The target was an archaeal thymidine kinase: MLVVIVGPMFAGKTTELIRRVERYVIAGRRAIVFKPSLDVRYDASKVAAHNGLKFDAFVIPPDKDGVEIIRKMGAEYDVVAVDEIQFFPVDLADALNQLANGRIVIAAGLNLDFRGEPFETTARAMAFADRVISLSAVCKLCGKPATRTQRLINGVPAPRHSPRILIGGNESYEARCRRHYVIPP

The starting antibody Fv, with each chain numbered sequentially, was: VH: QVQLVQSGAEVKKPGASVKVSCKASGYTFERYALHWVRQAPGQGLEWMGYIVPIVDFSSYHQNFKDRVTMTRDTSISTAYMELSRLRSDDTAVYYCARNKFKGIGRAALGIWGQGTTVTVSS VL: DIVMSQSPSSLSASVGDRVTITCKSSQSLASIYNGKNRLAWYQQKPGKSPKLLIYWADTLESGVPDRFSGSGSGTDFTLTISSLQPEDFATYYCQQWGSGITFGQGTKLEIK

The two are predicted to dock like this:
């Protein structure tokens, strides 16, 4: 079974992913959580403690080798979870679908970039999913449900022509509803 | 304290194979990716591939994928690189090197073995 | 593969000189997570293994003298030695880990 959790930044996708993994661990299932690598270091952790529960957590590069490692390691677990899937190559969606034929697979990621365009990996995973859970955040400007990720550069809405990945600027992100979401030309 | 100690120099004929060992100490062997890099005489560094010991996963550079095999034995904290169908231009110093960072991704190479000289001559 | 081009291939300098070595990648090395550049610099002396000097383009490895510094972003990177010492005469390599691993061809730094 494949479950895909989607929504903007700050929607609580990681919390929901972990909460679902914990339910299966309470039921006696072996679980592993994969996360893409962070800027400080790559870390392969065999044990993570969360609310008194223990399951394996594994930090991997979001590339072709990382997808193959998820296939290989995931095959040894009852429950496989992958966070931040938008950072992986689109092949991850196929790996998740294959693992789900004999396992419980839980994926979380951004469905839309700051322009409102689909992330390819997340979109493909959603198409394979048996269940899609769409989370919302709280709009920074009005407090209503937010489904968009707003990029700001020096506090000003970033233009559409900005790169999907922006580095070294004064970029920041917040959640916004459709009404308050702004993409200048 | 962290060390990578490689096997000794080898002299081989064209068409033979060589297997170089790299014994790790001073750290948790399975937690770090381990790479193989070679250097022909007077030449630069050439990355050959790496192994992720915790899952026995290897990935090779395209130039070597048909001739190289990288393996490990976690019980003795040792990695191996075997290069087959040797040619004279495979004459080089072969290094093992560990990721700077704990983890399985490719990274900067923080710890290097002393190198193993492989000479291929007729 | 990401091609790494070093410049110059060799240079001669005197003790006390300021030296700059450049490295250019065929693709951006910036990480999508944090914008840090996936580039390292190595020093290699004859008959010795390479030694890591700098990683993340500008982070000095523990135990490396502060006369070494790294800078640059995206595709253009620089290693600077502010005041050469006798022990700095060596070959220097850049290395990327953005897609696979590749090294620059090396820059040989010789005494003048």
């Amino acid at each position: 079974m494949l479950v895909v959790i989607v929504g903007p930044m700050f929607a609580g996708k990681t919390t929901e992913l972990i909460r679902r993994v914990e339910r299966y661990v309470i039921a006696g299932r072996r679980a592993i959580v994969f996360k893409p690598s962070l800027d400080v270091r790559y870390d392969a952790s065999k044990v993570a403690a969360h609310n008194g529960l223990k399951f394996d957590a594994f930090v991997i590069p979001p590339d072709k080798d990382g997808v193959e490692i998820i296939r290989k390691m995931g095959a040894e677990y009852d429950v496989v979870a992958v966070d931040e899937i938008q950072f992986f190559p689109v092949d991850l969606a196929d790996a998740l679908n294959q693992l789900a034929n004999g396992r419980i697979v839980i994926a979380a990621g951004l469905n839309l970039d700051f322009r409102g365009e689909p992330f390819e990996t997340t979109a493909r995973a959603m198409a394979f999913a048996d269940r899609v859970i769409s989370l919302s955040a709280v709009c920074k400007l009005c407090g209503k449900p937010a489904t968009r990720t707003q990029r700001l550069i020096n506090g000003v809405p970033a233009p559409r022509h900005s790169p999907r990945i922006l580095i070294g600027g004064n970029e920041s992100y917040e959640a916004r509803c459709r009404r308050h979401y702004v993409i200048p030309p | 304290q962290v060390q990578l100690v490689q096997s000794g120099a080898e002299v081989k004929k064209p068409g033979a194979s060589v297997k170089v060992s790299c014994k790790a100490s001073g750290y948790t062997f399975e937690r770090y990716a381990l790479h193989w890099v070679r250097q022909a005489p007077g030449q630069g560094l050439e990355w050959m591939g790496y192994i992720v010991p915790i899952v026995d996963f290897s990935s090779y550079h395209q130039n070597f994928k048909d001739r190289v095999t990288m393996t490990r034995d976690t019980s003795i904290s040792t990695a191996y690189m075997e290069l087959s169908r040797l040619r004279s231009d495979d004459t080089a110093v072969y290094y093992c090197a560990r990721n700077k960072f704990k983890g399985i991704g490719r990274a900067a190479l923080g710890i290097w073995g002393q190198g193993t000289t492989v000479t291929v001559s007729s | 593969d990401i091609v790494m081009s070093q410049s110059p291939s060799s240079l001669s300098a005197s003790v006390g000189d300021r030296v700059t070595i450049t490295c250019k990648s065929s693709q951006s090395l910036a990480s999508i997570y944090n914008g840090k550049n996936r580039l390292a610099w190595y020093q290699q002396k004859p008959g010795k293994s390479p030694k890591l000097l700098i990683y993340w383009a500008d982070t000095l490895e523990s135990g490396v003298p502060d006369r070494f510094s790294g800078s640059g972003s995206g595709t253009d990177f620089t290693l600077t030695i502010s005041s050469l010492q006798p022990e700095d005469f060596a070959t220097y390599y850049c290395q990327q880990w953005g897609s696979g691993i590749t090294f620059g061809q090396g820059t040989k730094l010789e005494i003048k």

All structures and binding effects described here, however plausible, were predicted rather than measured.

## Step 1: light Ser31

Light p.Ser31Ala removed the hydroxyl from a CDR-L1 serine that had no stable contact with the target. Predicted affinity fell, and the mutation was dropped. Alanine made no lasting contact either. Light Tyr33 lost its packing against target Phe87, while light Lys36 and Trp56 reached target Val40, so the serine may have helped position its loop.

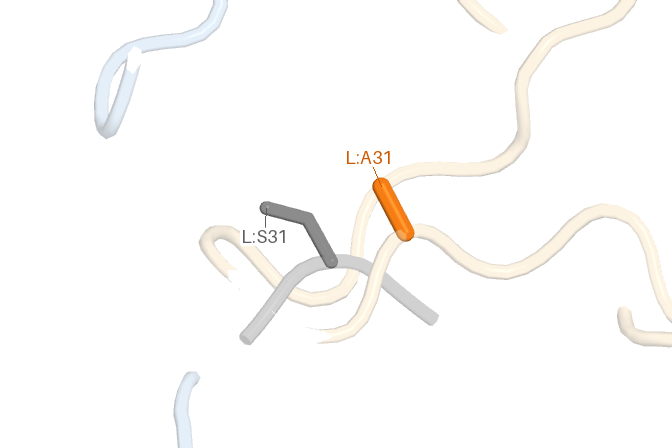
Light p.Ser31Ala, with the old side chain gray and the new one orange; target residues, blue in close-ups, are too distant to appear here. Throughout, dashed lines are the polar contacts of just the one model drawn; the discussion ignores those that don't recur across predictions.

## Step 2: heavy Arg31

Heavy p.Arg31Gln replaced a CDR-H1 arginine that grazed target Ser45. The variant scored level with the parent, the best design so far, and was not kept. Glutamine found no steady partner, suggesting that the arginine's marginal contact had contributed little.

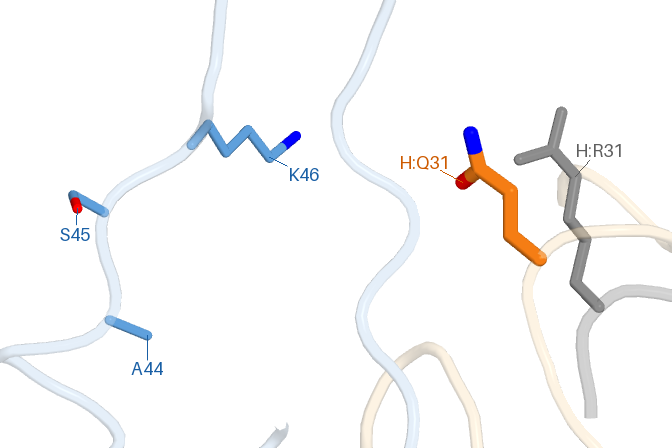
Heavy p.Arg31Gln beside target Ala44, Ser45 and Lys46.

## Step 3: heavy Val55 and light Tyr33

Heavy p.Val55Leu was paired with light p.Tyr33Arg. The valine had made a backbone hydrogen bond to target Lys72 and rested on Met73; the tyrosine had packed against target Leu38, Pro62 and Phe87. Computed binding went down, and the parent stayed. The complex could not be modelled with confidence. Putting a charge into a hydrophobic patch was a plausible cause, but neither mutation was tested alone.

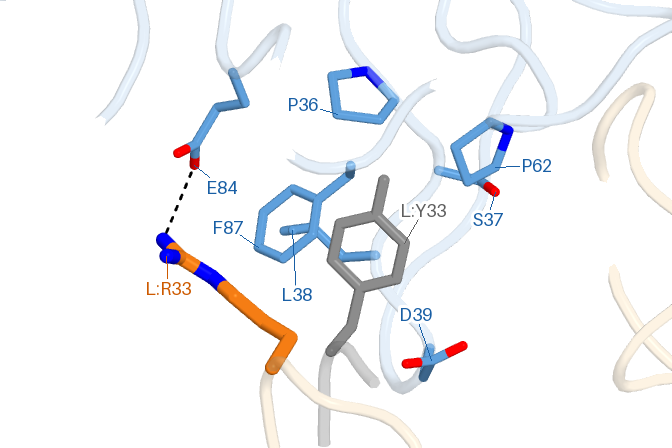
Light p.Tyr33Arg among target residues including Leu38, Pro62 and Phe87.

## Step 4: light Gly100

Light p.Gly100Tyr put a large side chain on a CDR-L3 position that had lacked a steady target contact. Predicted binding was stronger, and this variant became the parent. The tyrosine both hydrogen-bonded to target Asp65 and packed against it. It probably filled space that glycine could not reach, beside an aspartate already held by heavy Tyr50 and Arg106.

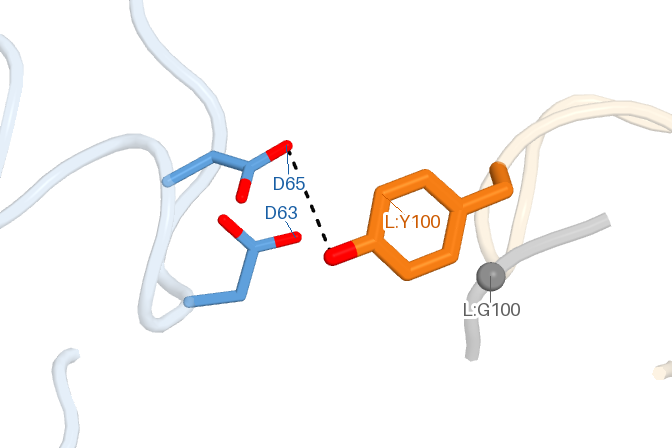
Light p.Gly100Tyr with target Asp63 and Asp65.

## Step 5: heavy Lys102

In CDR-H3, heavy p.Lys102Met removed the charge from a lysine with no consistent target partner. Predicted affinity held steady, so the parent was retained. Methionine lay against target Asp43, and heavy Phe101 against target Arg41. A nonpolar side chain presumably gained little from sitting beside a carboxylate.

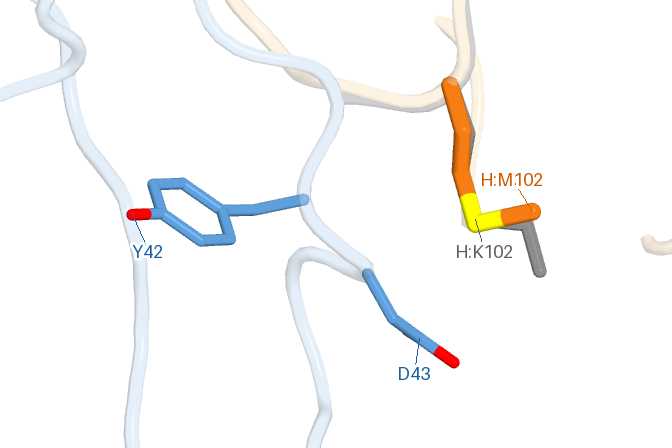
Heavy p.Lys102Met near target Tyr42 and Asp43, with the old binder superimposed on the new pose.

## Step 6: heavy Val52

Heavy p.Val52Leu lengthened a CDR-H2 residue that just reached target Ile69. The variant scored below the parent and was discarded. Leucine did pack against target Ile69, and heavy Phe101 met target Val40, so the contacts did not explain the loss. The smaller, beta-branched valine may have suited the loop's shape better.

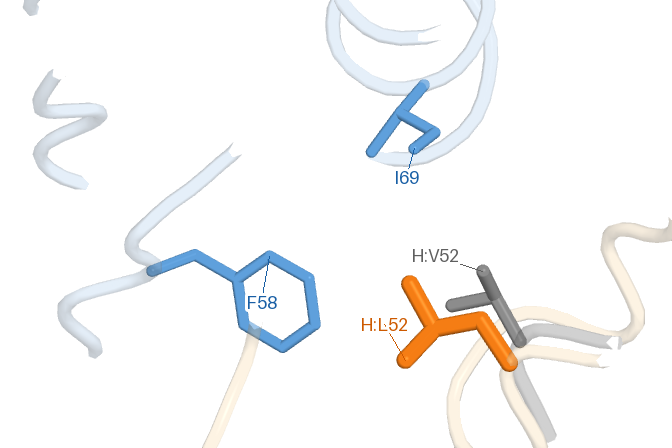
Heavy p.Val52Leu next to target Phe58 and Ile69.

## Step 7: heavy Arg31

Heavy p.Arg31Lys exchanged one positive side chain for another, at a site with no stable target contact in this parent. Computed binding was essentially unchanged, and arginine stayed. Lysine only brushed target Ser45. Heavy Phe101 gained packing against target Arg41, but light Lys36 also approached that arginine, and repulsion between like charges may have offset any benefit.

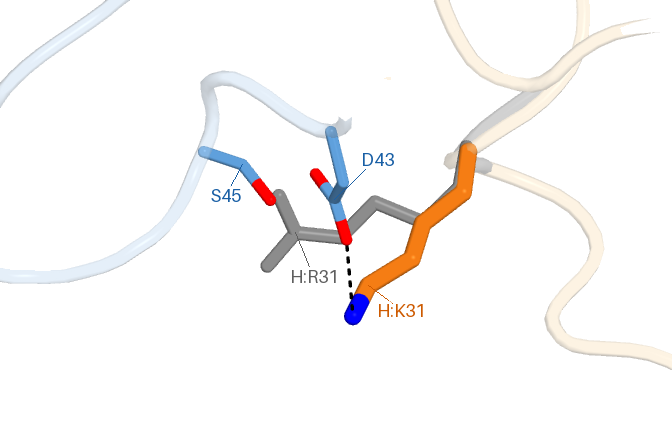
Heavy p.Arg31Lys near target Asp43 and Ser45, with the old binder overlaid on the new pose.

## Step 8: light Ile32

Light p.Ile32Tyr enlarged a CDR-L1 residue that sat against target Phe87 and Ile165. The variant scored about the same as the parent and was set aside. Tyrosine kept the same partners, so its ring and hydroxyl apparently offered no advantage over isoleucine.

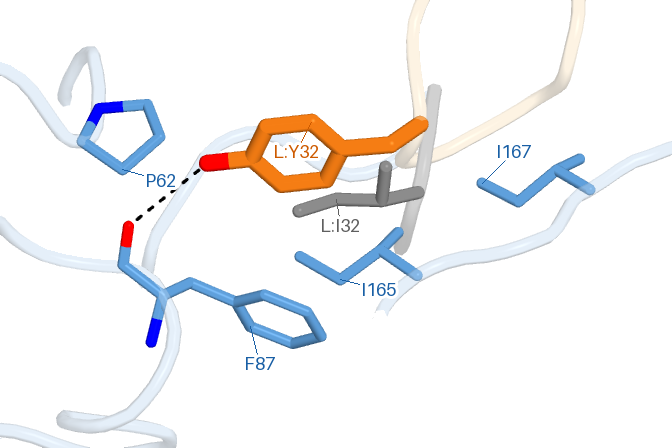
Light p.Ile32Tyr with target Pro62, Phe87, Ile165 and Ile167.

## Step 9: heavy Lys102

Heavy p.Lys102Glu reversed the charge of the lysine, which had no lasting hold on the target. Predicted binding was similar, leaving the parent in place. Glutamate made only glancing contact with target Val40. With positive, neutral and negative residues faring alike, this side chain seemed to matter little in this parent.

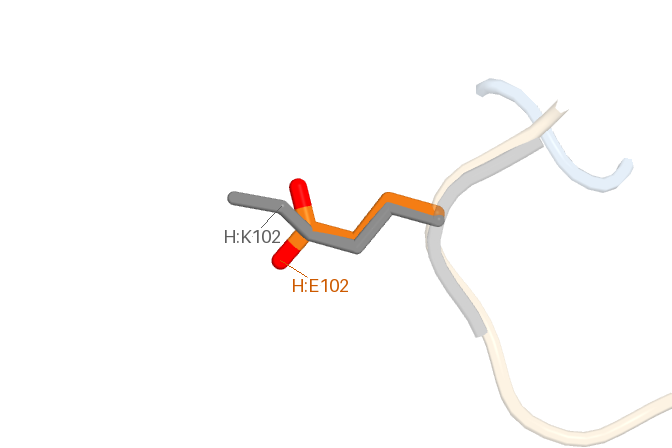
Heavy p.Lys102Glu, with the old binder placed on the new pose and no target residue near enough to show.

## Step 10: heavy Phe57 and light Ile32

Heavy p.Phe57Arg and light p.Ile32Pro were made together. The phenylalanine had lain across target Asp65, Glu68 and Ile69, and the isoleucine against target Phe87 and Ile165. Predicted affinity fell sharply, and the pair was rejected. No reliable binding arrangement emerged. Despite the nearby acids, arginine may have been a poor substitute for a flat ring on the target helix, or proline may have distorted CDR-L1; this step could not separate the two.

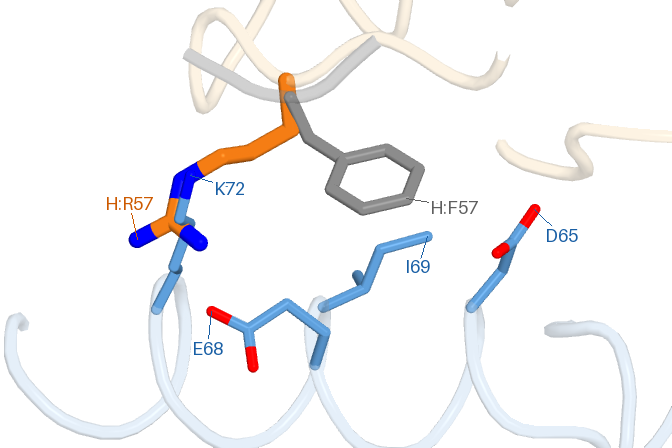
Heavy p.Phe57Arg by target Asp65, Glu68, Ile69 and Lys72, with the variant superimposed on the parent's pose.

## Step 11: light Ile32

Light p.Ile32Thr put a smaller, more polar residue where isoleucine met target Phe87 and Ile165. Computed binding hardly moved, and the parent was kept. Threonine packed against target Ile165 alone, suggesting that this position's contact with target Phe87 was dispensable.

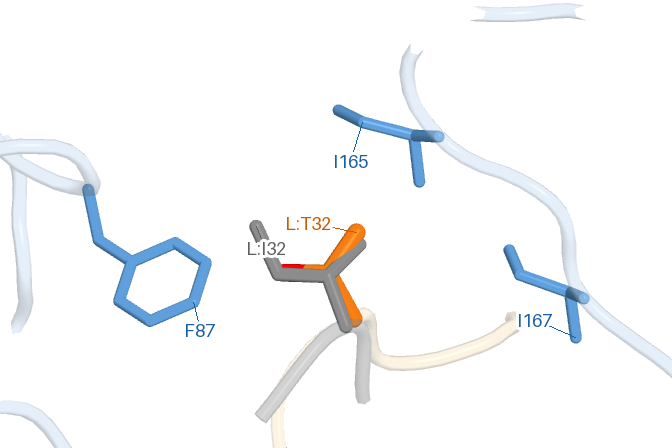
Light p.Ile32Thr beside target Phe87, Ile165 and Ile167.

## Step 12: heavy Asp56

Heavy p.Asp56Asn neutralized a CDR-H2 aspartate linked to target Lys72 by a backbone hydrogen bond. With no clear change in predicted affinity, the mutation was not carried forward. Asparagine preserved the bond, which evidently did not need the charge. Heavy Arg31, Val55 and Phe101 gained packing against target Ser45, Ile69 and Arg41, respectively, without apparent benefit.

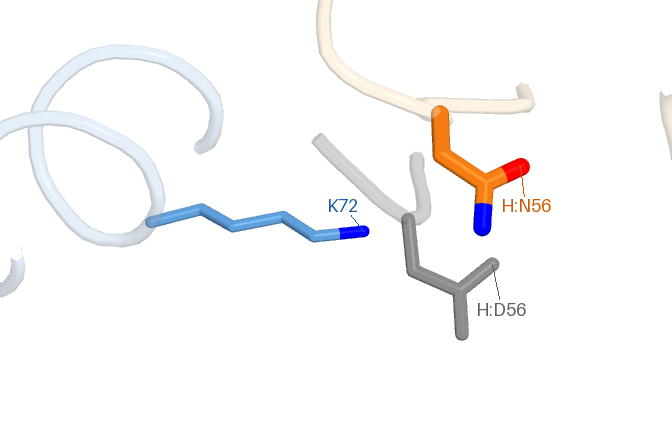
Heavy p.Asp56Asn with target Lys72.

## Step 13: heavy Arg31

Heavy p.Arg31Gln came up again, now in the parent carrying light Tyr100, where the arginine had no steady target contact. This time the variant scored above the parent and replaced it. Glutamine only skimmed target Asp43, Ala44 and Ser45, but heavy Lys102 formed a salt bridge with target Asp43, and heavy Phe101 packed against target Arg41. The gain was probably indirect and, given step 2, may have depended on the background.

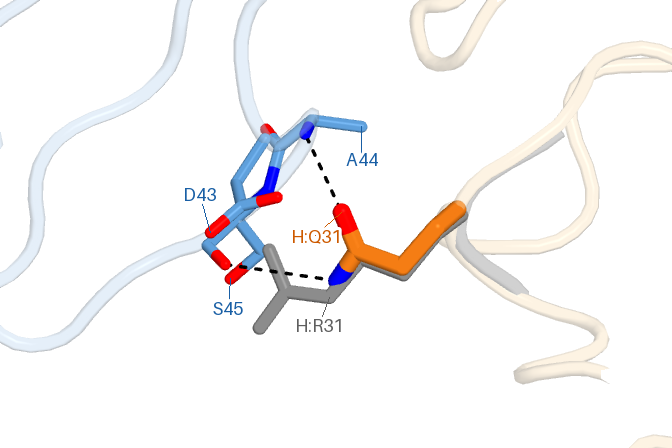
Heavy p.Arg31Gln near target Asp43, Ala44 and Ser45, with the old binder overlaid on the new pose.

## Step 14: heavy Glu30

Heavy p.Glu30Thr shortened and neutralized a CDR-H1 residue in faint contact with target Ala44. Predicted binding stayed about the same, and glutamate was retained. Threonine had no stable partner, although light Asn34 gained a hydrogen bond to the backbone of target Asp39. Heavy position 30 appeared to be peripheral.

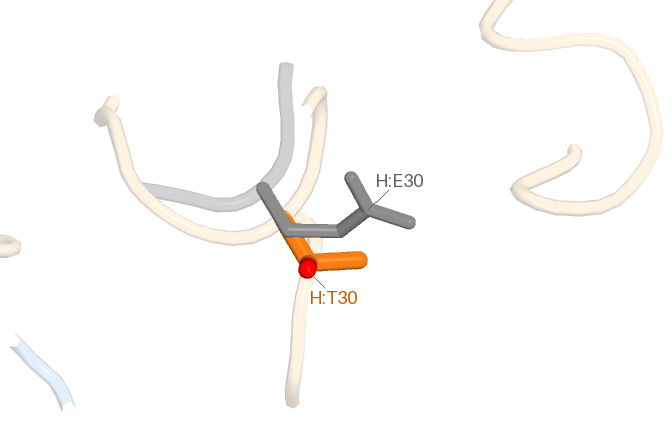
Heavy p.Glu30Thr, with no target residue close enough to draw.

## Step 15: light Ser31

Light p.Ser31Asp replaced a serine that, in this parent, hydrogen-bonded to target Asp39. Computed binding went down, so serine stayed. The new aspartate lost the contact, and added packing of heavy Phe57 on target Glu68 and light Trp56 on target Val40 did not compensate. A carboxylate would tend to repel target Asp39 rather than donate a hydrogen bond. Together with the alanine result, this suggested a preference for a small hydroxyl side chain.

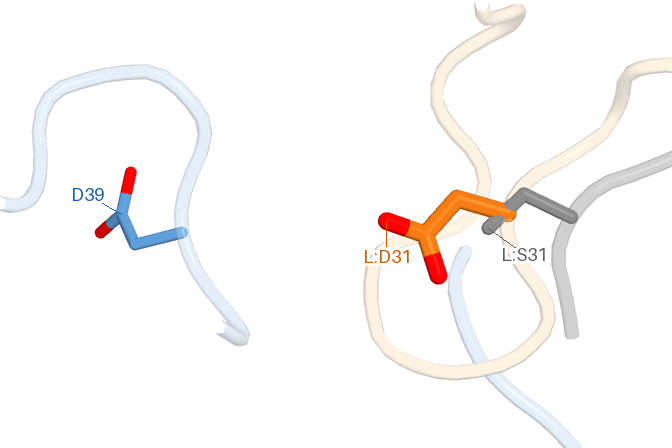
Light p.Ser31Asp next to target Asp39.

## Step 16: light Ile32 and Asn34

Light p.Ile32Thr was combined with light p.Asn34Ile. The isoleucine had packed against target Ile165, while the asparagine had lightly touched target Asp39 and Ile167. Predicted binding was weaker, and neither mutation was kept. Light Thr32 only grazed target Ile165, light Ile34 sat loosely by target Leu38, Asp39 and Ile167, and light Tyr33 lost its packing on target Pro62. Threonine alone had been neutral in step 11, which cast suspicion on losing the polar asparagine, though that comparison involved a different parent.

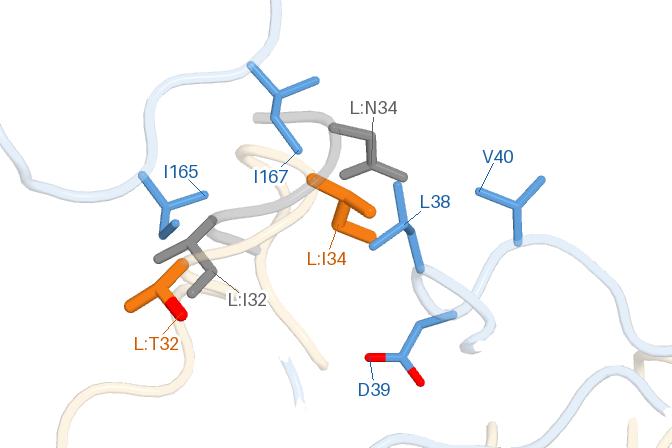
Light p.Asn34Ile and p.Ile32Thr with target Leu38, Asp39, Val40, Ile165 and Ile167.

## Step 17: heavy Gly103 and light Ile32

Heavy p.Gly103Tyr was paired with light p.Ile32Pro. The CDR-H3 glycine had barely reached target Tyr42 and Ala44, and the isoleucine had rested on target Ile165. Predicted affinity rose, and both mutations were kept.

The new tyrosine hydrogen-bonded to target Ser37 and packed against target Ser37, Tyr42, Ile60 and Pro61, whereas proline only brushed target Ile165 and Ile167. Heavy Ile54 and Phe57 gained packing on target Met73 and Glu68, respectively, and light Asn34 hydrogen-bonded to the backbone of target Asp39; heavy Ile104 gave up target Pro61. Tyrosine filling a largely hydrophobic site with a polar edge seemed the likelier source of the gain, but no variant isolated it. The tolerance of proline here also hinted that heavy p.Phe57Arg had driven the loss in step 10.

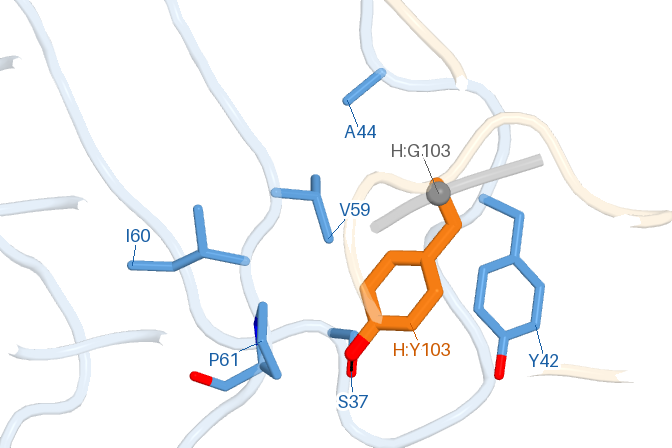
Heavy p.Gly103Tyr among target Ser37, Tyr42, Ala44, Val59, Ile60 and Pro61.

## The final design

The best design carried heavy p.Arg31Gln and p.Gly103Tyr with light p.Ile32Pro and p.Gly100Tyr. It scored far above the starting design, and its interface was modelled with confidence.

Its sequence was: VH: QVQLVQSGAEVKKPGASVKVSCKASGYTFEQYALHWVRQAPGQGLEWMGYIVPIVDFSSYHQNFKDRVTMTRDTSISTAYMELSRLRSDDTAVYYCARNKFKYIGRAALGIWGQGTTVTVSS VL: DIVMSQSPSSLSASVGDRVTITCKSSQSLASPYNGKNRLAWYQQKPGKSPKLLIYWADTLESGVPDRFSGSGSGTDFTLTISSLQPEDFATYYCQQWGSYITFGQGTKLEIK

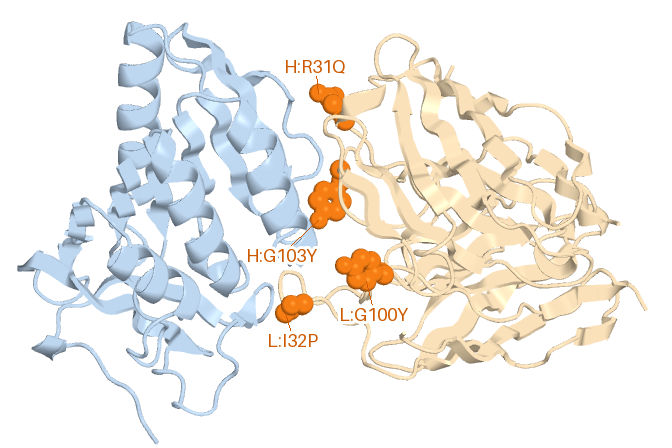
The final complex, with the target pale blue, the binder pale orange and side chains that differ from the start as orange spheres.

## What the predictions favored

Around target Asp65, the predictions favored hydrogen-bonding tyrosines at heavy 50 and light 100, with heavy Arg106 forming salt bridges to target Asp63 and Asp65. Hydrophobic heavy Ile54, Val55, Phe57 and Ile104 covered the adjoining helix and strand, including target Phe58, Ile60, Ile69 and Met73, while heavy Asp56 made a backbone hydrogen bond to target Lys72.

Aromatic residues suited the target's loops: heavy Phe101, heavy Tyr103 and light Trp56 gathered around target Tyr42, and light Tyr33 lay on target Leu38, Pro62 and nearby Phe87 and Ile165. Target Asp39 was best met by hydrogen-bond donors and positive charge, from light Ser31, Asn34 and Arg38.

Heavy positions 30 and 31 and light 32 tolerated change, with glutamine preferred at heavy 31 in the later background. The predictions argued against alanine or aspartate at light 31 and leucine at heavy 52. On the less certain evidence of paired mutations, they also disfavored a hydrophobic residue at light 34 and arginine in place of the rings at heavy 57 or light 33.